The target was a subtilisin inhibitor domain-containing protein from Nonomuraea.

Target sequence: MRTVDAQPTSTSTPTPTPTPSLAGPGTVCGEAEAANGSPAAVAVARGRADCAEALRVLRTYYRPKTAKQGSAGVATVAGWECASNSAAESMRTGRLTSCRKDGVTIVADVIP

Starting nanobody: EVQLVESGGGLVQPGGSLRLSCAASGRTSRVEVTGWFRQAPGKGRELVASIDVGSGDTYYPDSVEGRFTISRDNAKRMVYLQMNSLRAEDTAVYYCAAIKMISEYEQAKYWGQGTQVTVSS

Modelled complex:
């Protein structure tokens, strides 16, 4: 995956339409239903990612049939390497799950 | 189903002390961490103490370290927060929280209803 600047899609375009550009760190892409049905905020933590892809990855990760290994629930989803935090880490950070691909990190965070 | 009920909140003068209690009931097996959060008016919830059930390791943010102490009594299914040297900025609703492991990696988080602590002269 190449490191990209924001695509040159039209900062000068007058129409405020959704742009299919990559989202940067801090962007909240939407929600996924974490295990037990609890909502989690899906966000970009590092690098730039397509929000629709980030949502698909974390929603797929949380499907019961997605095979996960170990206490960290390690899984590869669409080329992303995902793992979940321990209970102690989640309580301290609010972060449930991180997925990484090519230096990009997307996350699922607790919604208080 | 884990139920958490806080008690011990109240009005206290600056420099004073309070001890908060959290009674846990229900299906508390596999609860792996408990903690205390607080929420002042107009602010988000802030972790102020946590304790790992297995190891006993504790965590405190800088804002309360040295003043607050979390502890557990496993036999009574109680978690305590001892708050010393209280300041006006400690005024908040305090919530007990627990994280239970539902499976090897899946978590469920539970909250109490909150107890008000007011530090005022």
């Amino acid at each position: 995956m190449r490191t990209v600047d924001a695509q040159p899609t039209s900062t000068s375009t007058p129409t405020p339409t959704p742009t299919p550009s990559l989202a940067g760190p801090g962007t909240v892409c939407g929600e996924a239903e974490a295990a037990n049905g609890s909502p989690a905020a899906v966000a970009v933590a590092r690098g730039r990612a397509d929000c629709a892809e980030a949502l698909r990855v974390l929603r797929t990760y949380y499907r019961p049939k997605t095979a996960k290994q170990g206490s960290a629930g390690v899984a590869t989803v669409a080329g992303w390497e995902c793992a979940s935090n321990s209970a102690a880490e989640s309580m301290r950070t609010g972060r449930l799950t991180s997925c990484r691909k090519d230096g990009v990190t997307i996350v699922a965070d607790v919604i208080p | 189903e884990v139920q958490l009920v806080e008690s011990g909140g109240g009005l206290v003068q600056p420099g004073g002390s309070l001890r908060l209690s959290c009674a846990a009931s229900g299906r508390t097996s596999r609860v792996e961490v408990t903690g205390w959060f607080r929420q002042a008016p107009g602010k988000g919830r802030e972790l102020v103490a946590s304790i790992d059930v297995g190891s006993g390791d504790t965590y405190y943010p800088d804002s309360v370290e040295g003043r607050f102490t979390i502890s557990r009594d496993n036999a009574k299914r109680m978690v305590y927060l001892q708050m010393n040297s209280l300041r006006a900025e400690d005024t908040a609703v305090y919530y007990c929280a627990a994280i239970k492991m539902i499976s090897e990696y899946e978590q469920a988080k539970y909250w109490g209803q909150g107890t008000q602590v007011t530090v005022s002269s």

Every structure and outcome here came from computational prediction, and none was measured in a lab.

## Mutant 1: CDR1 and CDR3

The V33Q/Q107E substitutions sharply reduced predicted affinity. In the starting binder, our first incumbent, Val33 lay against the target's helical Ala87, Ala88 and Met91, while Gln107 hydrogen-bonded to target Asn36, Asn85, Ser86 and Ser90. The mutant could not be placed reliably. Either polarity on that greasy patch or charge among those bonds may have hurt.

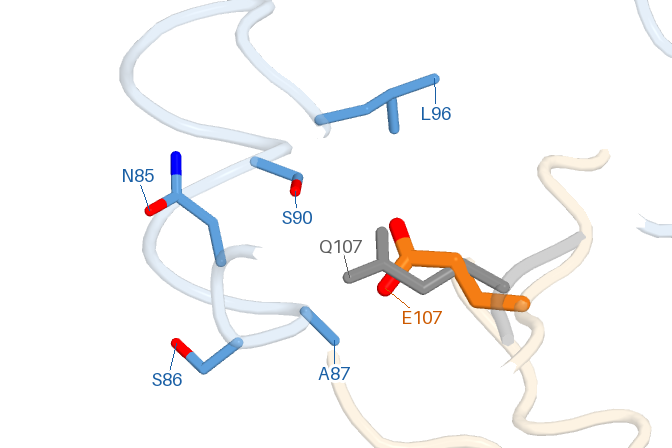
Q107E overlaid on the earlier pose near target Asn85, Ser86 and Ser90, with the old side chain gray, the new orange and the target blue. Only one of the repeated predictions is pictured each time, with dashes for its possible hydrogen bonds; the description keeps to bonds found in a majority of the models.

## Mutant 2: Positions 99 and 108

The binder with I99L/A108S was predicted to underperform the incumbent badly. Its Ile99 had fitted against target Ala87, Ser90 and Met91, whereas its Ala108 only grazed target Asn36. No dependable pose emerged, so a misfit from leucine's different branching remained a guess.

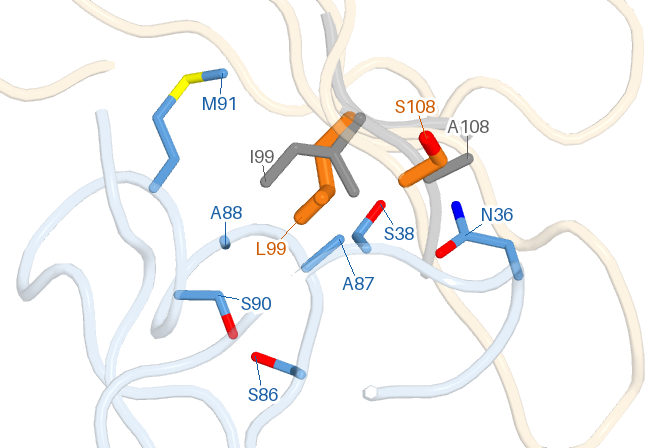
I99L/A108S overlaid on the earlier pose near target Asn36, Ala87, Ser90 and Met91.

## Mutant 3: Two leucines

With A97L/I99L in place, modelled engagement was far worse than the incumbent's. Binder Ala97 had just reached target Met91, which binder Ile99 also contacted. Two leucines might have crowded that methionine, but the mutant's placement was too uncertain to tell.

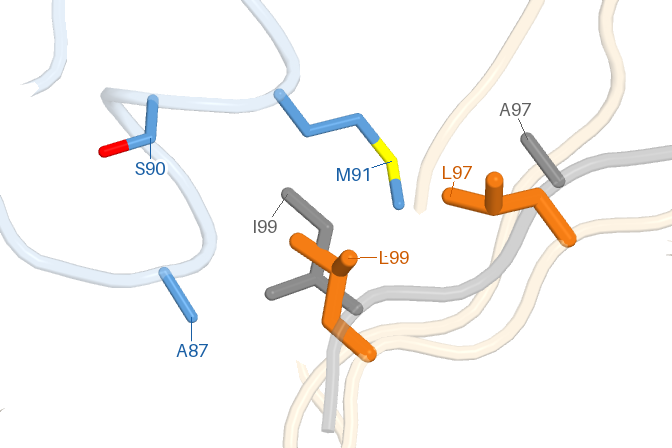
A97L/I99L beside target Ala87, Ser90 and Met91.

## Mutant 4: Positions 97 and 106

In the A97I/E106Q mutant, the predicted hold was much weaker, with no settled pose. It enlarged the binder's residue beside target Met91 and neutralized binder Glu106, which had rested on target Ala35. The two effects could not be separated.

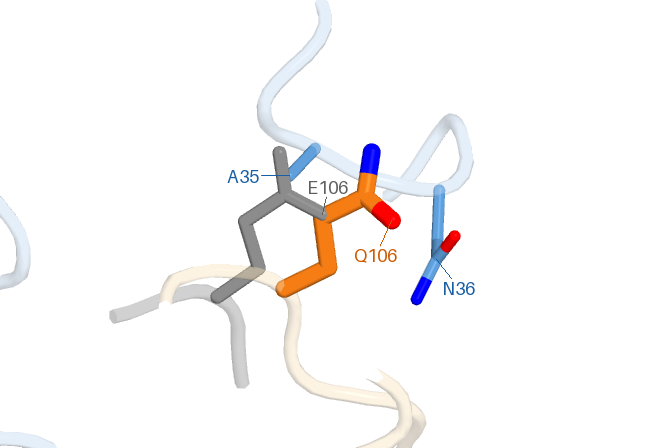
E106Q beside target Ala35 and Asn36.

## Mutant 5: Glycine and leucine

The E32G/Q107L substitutions greatly lowered computed affinity and left the pose unresolved. Binder Glu32 had only brushed target Ala87. Leucine could not supply the side-chain hydrogen bonds of binder Gln107, though glycine may also have loosened CDR1.

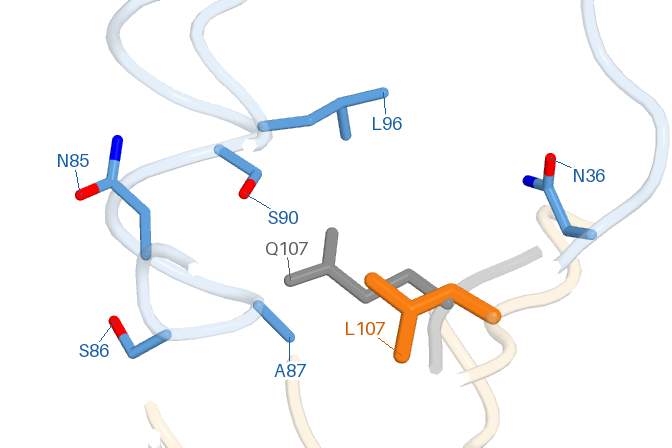
Q107L beside target Asn36, Asn85, Ser86 and Ser90.

## Mutant 6: Tryptophan and valine

The binder with E32W/I99V fell far short of the incumbent in predicted binding. It put a bulky ring near target Ala87 and shortened a side chain lying on target Ser90 and Met91. Without a trustworthy pose, neither mutation could be singled out.

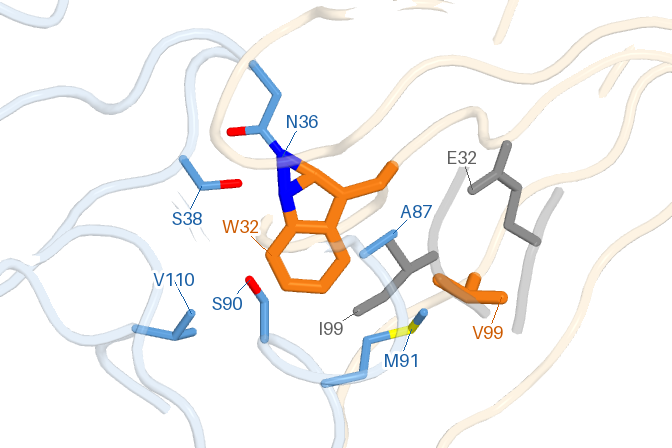
E32W/I99V beside target Ala87, Ser90 and Met91.

## Mutant 7: Position 35

With G35A in place, the target was engaged far worse in the prediction, and no clear pose formed. Binder Gly35 had been in marginal contact with target Met91. Perhaps there was no room for even a methyl group, or the backbone needed glycine's flexibility.

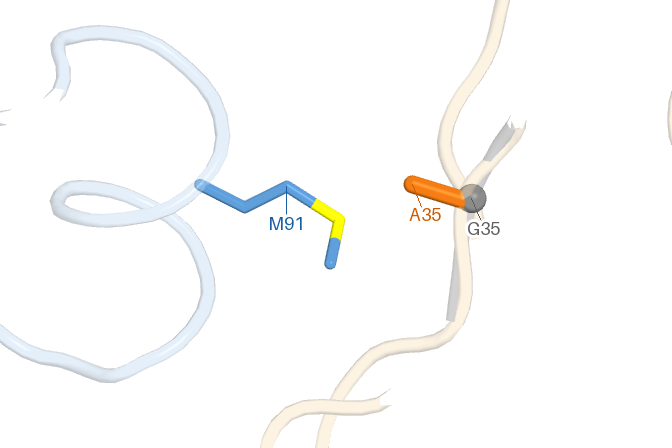
G35A overlaid on the earlier pose near target Met91.

## Mutant 8: Position 34

In the T34A mutant, the modelled hold was essentially unchanged. Both residues only skimmed target Met91, suggesting that this side chain contributed little. Binder Ala97 gained closer contact with that methionine, but the starting design remained the incumbent.

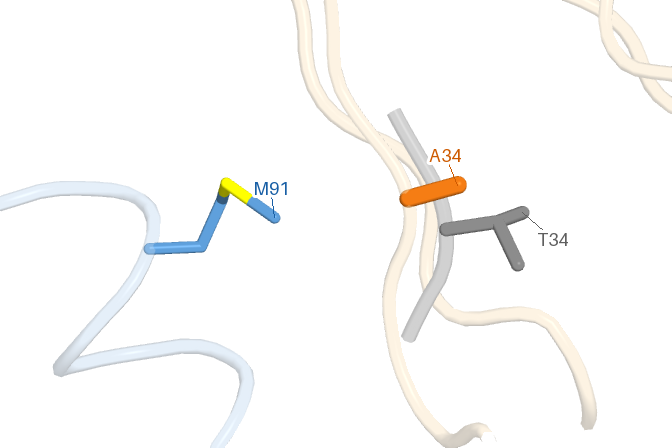
T34A beside target Met91.

## Mutant 9: Position 107

The Q107M substitution reduced predicted affinity. Methionine lacked the amide through which binder Gln107 had bonded to target Ser90 and the backbone of target Asn85 and Ser86. That loss plausibly mattered in this background, although the mutant's own contacts could not be established.

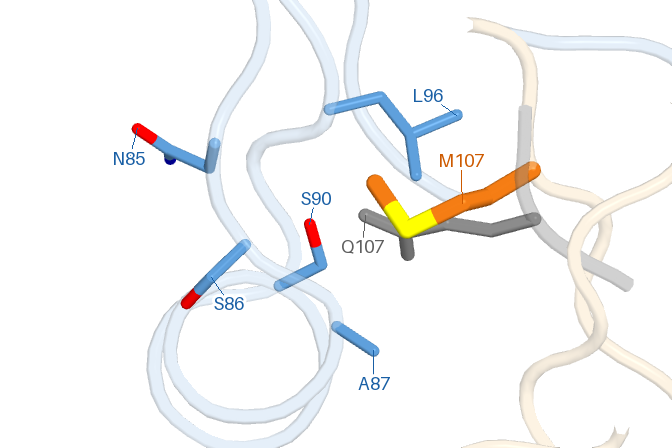
Q107M beside target Asn85, Ser86 and Ser90.

## Mutant 10: Position 104

The binder with E104V was computed to underperform the incumbent, and its pose was uncertain. Its Glu104 had lain along target Gly70 and Ser71, hydrogen-bonding to the serine's backbone. A short, nonpolar valine presumably could not replace that interaction.

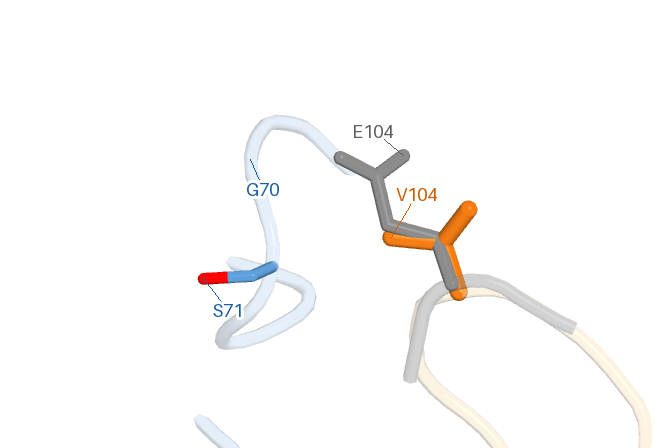
E104V beside target Gly70 and Ser71.

## Mutant 11: CDR2 and CDR3

With S50Y/K109M in place, predicted engagement was better than the incumbent's. Binder Ser50 had contacted only target Met91, but tyrosine spanned target Ala88, Met91 and Arg92. Binder Lys109 had no lasting contact, whereas methionine reached target Met91 and Val110.

Elsewhere, binder Gln107 gained target Leu96, binder Leu47 lost target Arg92, and binder Glu104 stopped resting against target Gly70 and Ser71. Fuller burial of target Met91 probably outweighed those losses, though neither mutation was tested alone here. Both were carried forward.

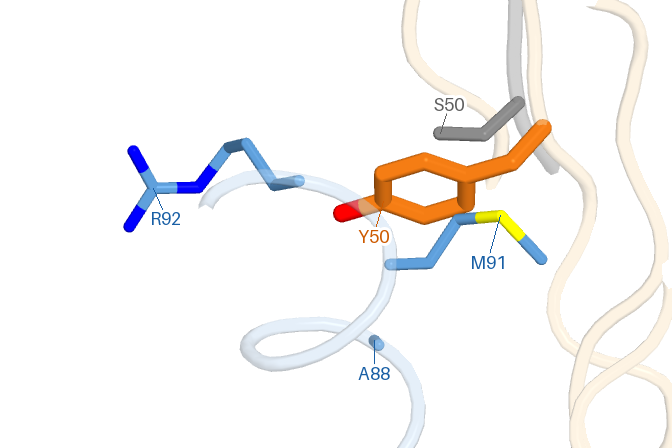
S50Y beside target Ala88, Met91 and Arg92.

## Mutant 12: Lysine and methionine

In the E32K/Q107M mutant, the predicted hold was stronger. Binder Lys32 settled against target Ala87, which glutamate had scarcely reached. Binder Met107 also met that alanine, giving up glutamine's bonds to target Asn85 and Ser90 and its contact with target Leu96. The backbone of binder Tyr105 gained a hydrogen bond to target Ser84, while binder Val33 lost target Ala88.

Remember that Q107M alone had hurt the starting design. Its effect apparently depended on its company, whether E32K, S50Y/K109M or both. This mutant became the incumbent.

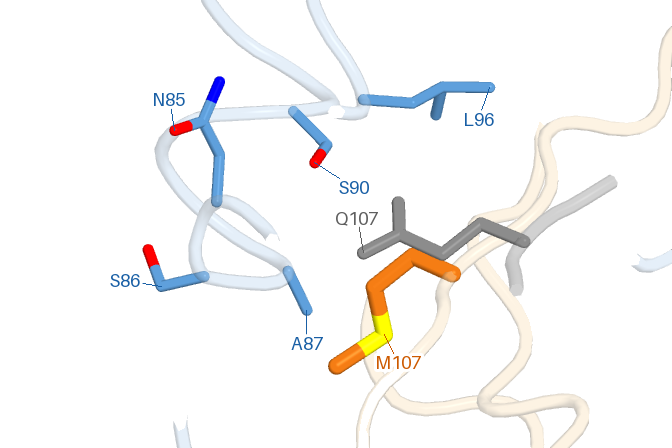
Q107M beside target Asn85, Ala87, Ser90 and Leu96.

## Mutant 13: Tyrosine at 106

The E106Y substitution greatly enhanced predicted affinity. In the incumbent, Glu106 touched target Ala35 and formed a salt bridge with target Lys68. Tyrosine nestled among target Ala35, Tyr61, Tyr62 and Lys68, hydrogen-bonding to the lysine and to the backbones of both target tyrosines.

The backbone of binder Met109 also gained a bond to target Asn36, while binder Tyr105 lost target Gly70. A ring with a polar tip seemed to suit this site better than a charge, and the mutation was kept.

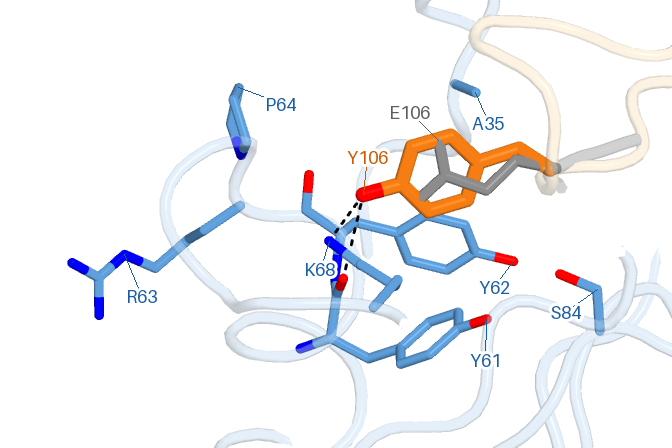
E106Y beside target Ala35, Tyr61, Tyr62 and Lys68.

## Mutant 14: Phenylalanine at 106

The binder with Y106F was predicted to underperform the incumbent. Phenylalanine kept the ring's contacts with target Ala35, Tyr61, Tyr62 and Lys68, but none of the hydrogen bonds. Target Asn36 also lost its bond to binder Met109 and its contact with binder Tyr110. Since only the hydroxyl was removed, that group appeared to help anchor the loop.

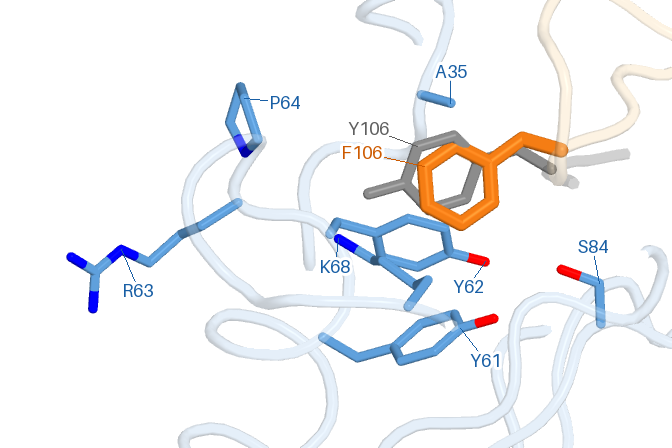
Y106F beside target Ala35, Tyr61, Tyr62 and Lys68.

## Mutant 15: Positions 50 and 106

With Y50S/Y106D in place, modelled engagement was far worse than the incumbent's. Binder Ser50 hardly reached target Met91, and binder Asp106 retained only target Ala35. Binder Tyr59 picked up target Arg92, but binder Tyr105 lost its bond to target Ser84, and binder Tyr110 left target Asn36. Removing both rings probably left two patches poorly covered.

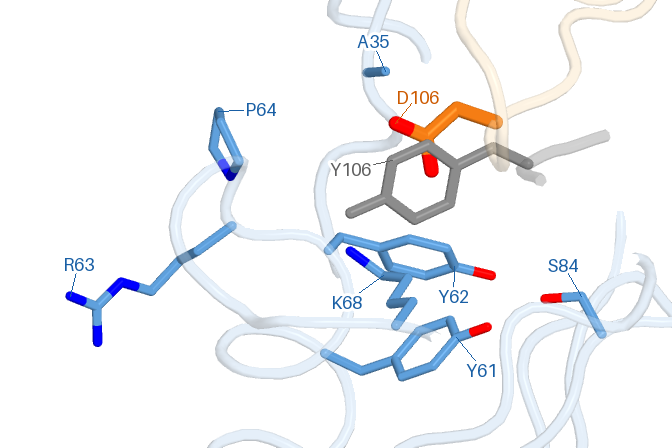
Y106D beside target Ala35, Tyr61, Tyr62 and Lys68.

## Mutant 16: Position 105

In the Y105F mutant, the computed hold was about the same, so the incumbent stayed. Like tyrosine, phenylalanine leaned on target Lys68 and Gly73 and bonded through its backbone to target Ser84. Unlike its neighbour's, this hydroxyl seemed dispensable.

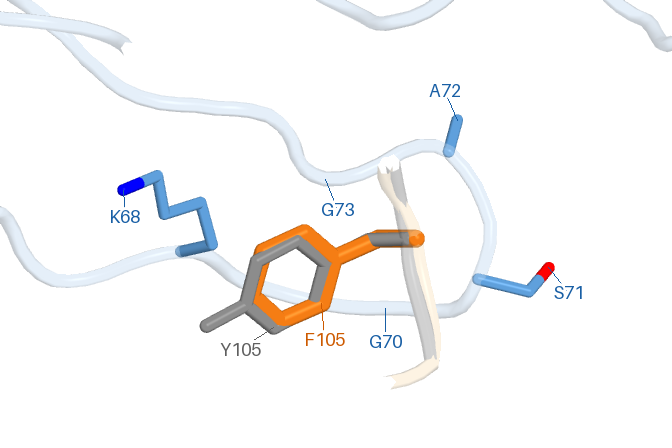
Y105F beside target Lys68 and Gly73.

## Mutant 17: Alanine at 107

The M107A substitution sharply reduced predicted affinity. Binder Met107 had pressed against target Ala87, while alanine merely grazed target Leu96. Hydrogen bonds from binder Tyr105, Tyr106 and Met109 to target Ser84, Tyr62 and Asn36, respectively, also disappeared. The longer side chain may have braced the surrounding loop.

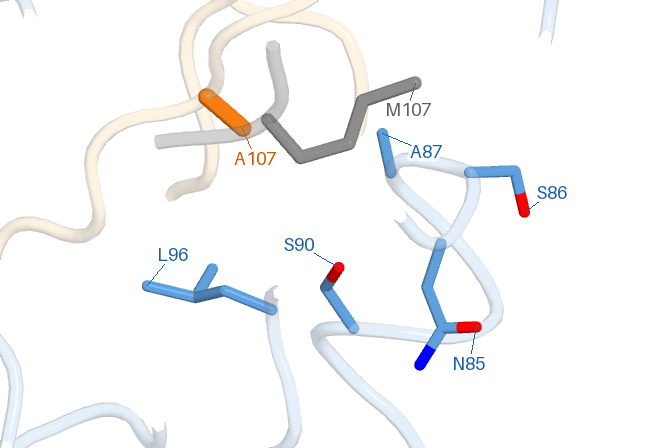
M107A beside target Ala87, Ser90 and Leu96.

## What the predictions favored

The best design was mutant 13, carrying E32K/S50Y/E106Y/Q107M/K109M. Its predicted binding was far better than that of the starting design, and its interface was modelled with confidence.

Final sequence: EVQLVESGGGLVQPGGSLRLSCAASGRTSRVKVTGWFRQAPGKGRELVAYIDVGSGDTYYPDSVEGRFTISRDNAKRMVYLQMNSLRAEDTAVYYCAAIKMISEYYMAMYWGQGTQVTVSS

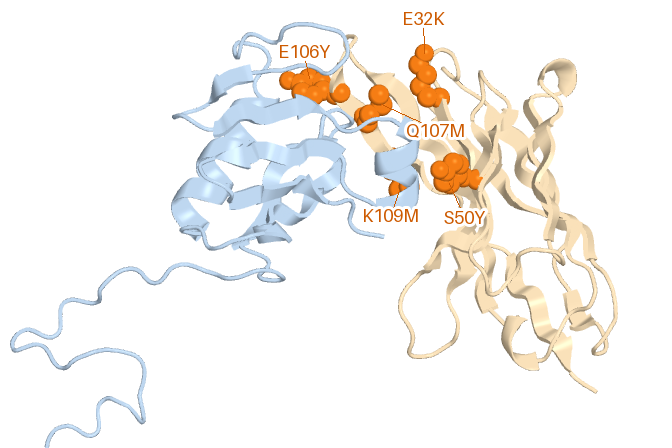
The whole final complex, with the target pale blue, the binder pale orange and side chains differing from the start as orange spheres.

The predictions favored a largely hydrophobic enclosure for target Met91, built from binder Val33, Phe37, Leu47, Tyr50, Ala97, Ile99 and Met109. They also favored tyrosine at binder position 106, with both its ring and its hydroxyl, against target Tyr61, Tyr62 and Lys68. At binder position 105, either aromatic residue served. Position 107 suited a long side chain, glutamine in the starting binder and methionine alongside its later Lys32, Tyr50 and Met109.

The binder changes to avoid were enlarging Gly35, trimming Met107, removing the Tyr106 hydroxyl and, at least in the starting design, putting valine at 104. Mutants altering binder Val33, Ala97 or Ile99 also fared badly, though always with a second mutation, so the cautious reading of the predictions was to keep those three as they were.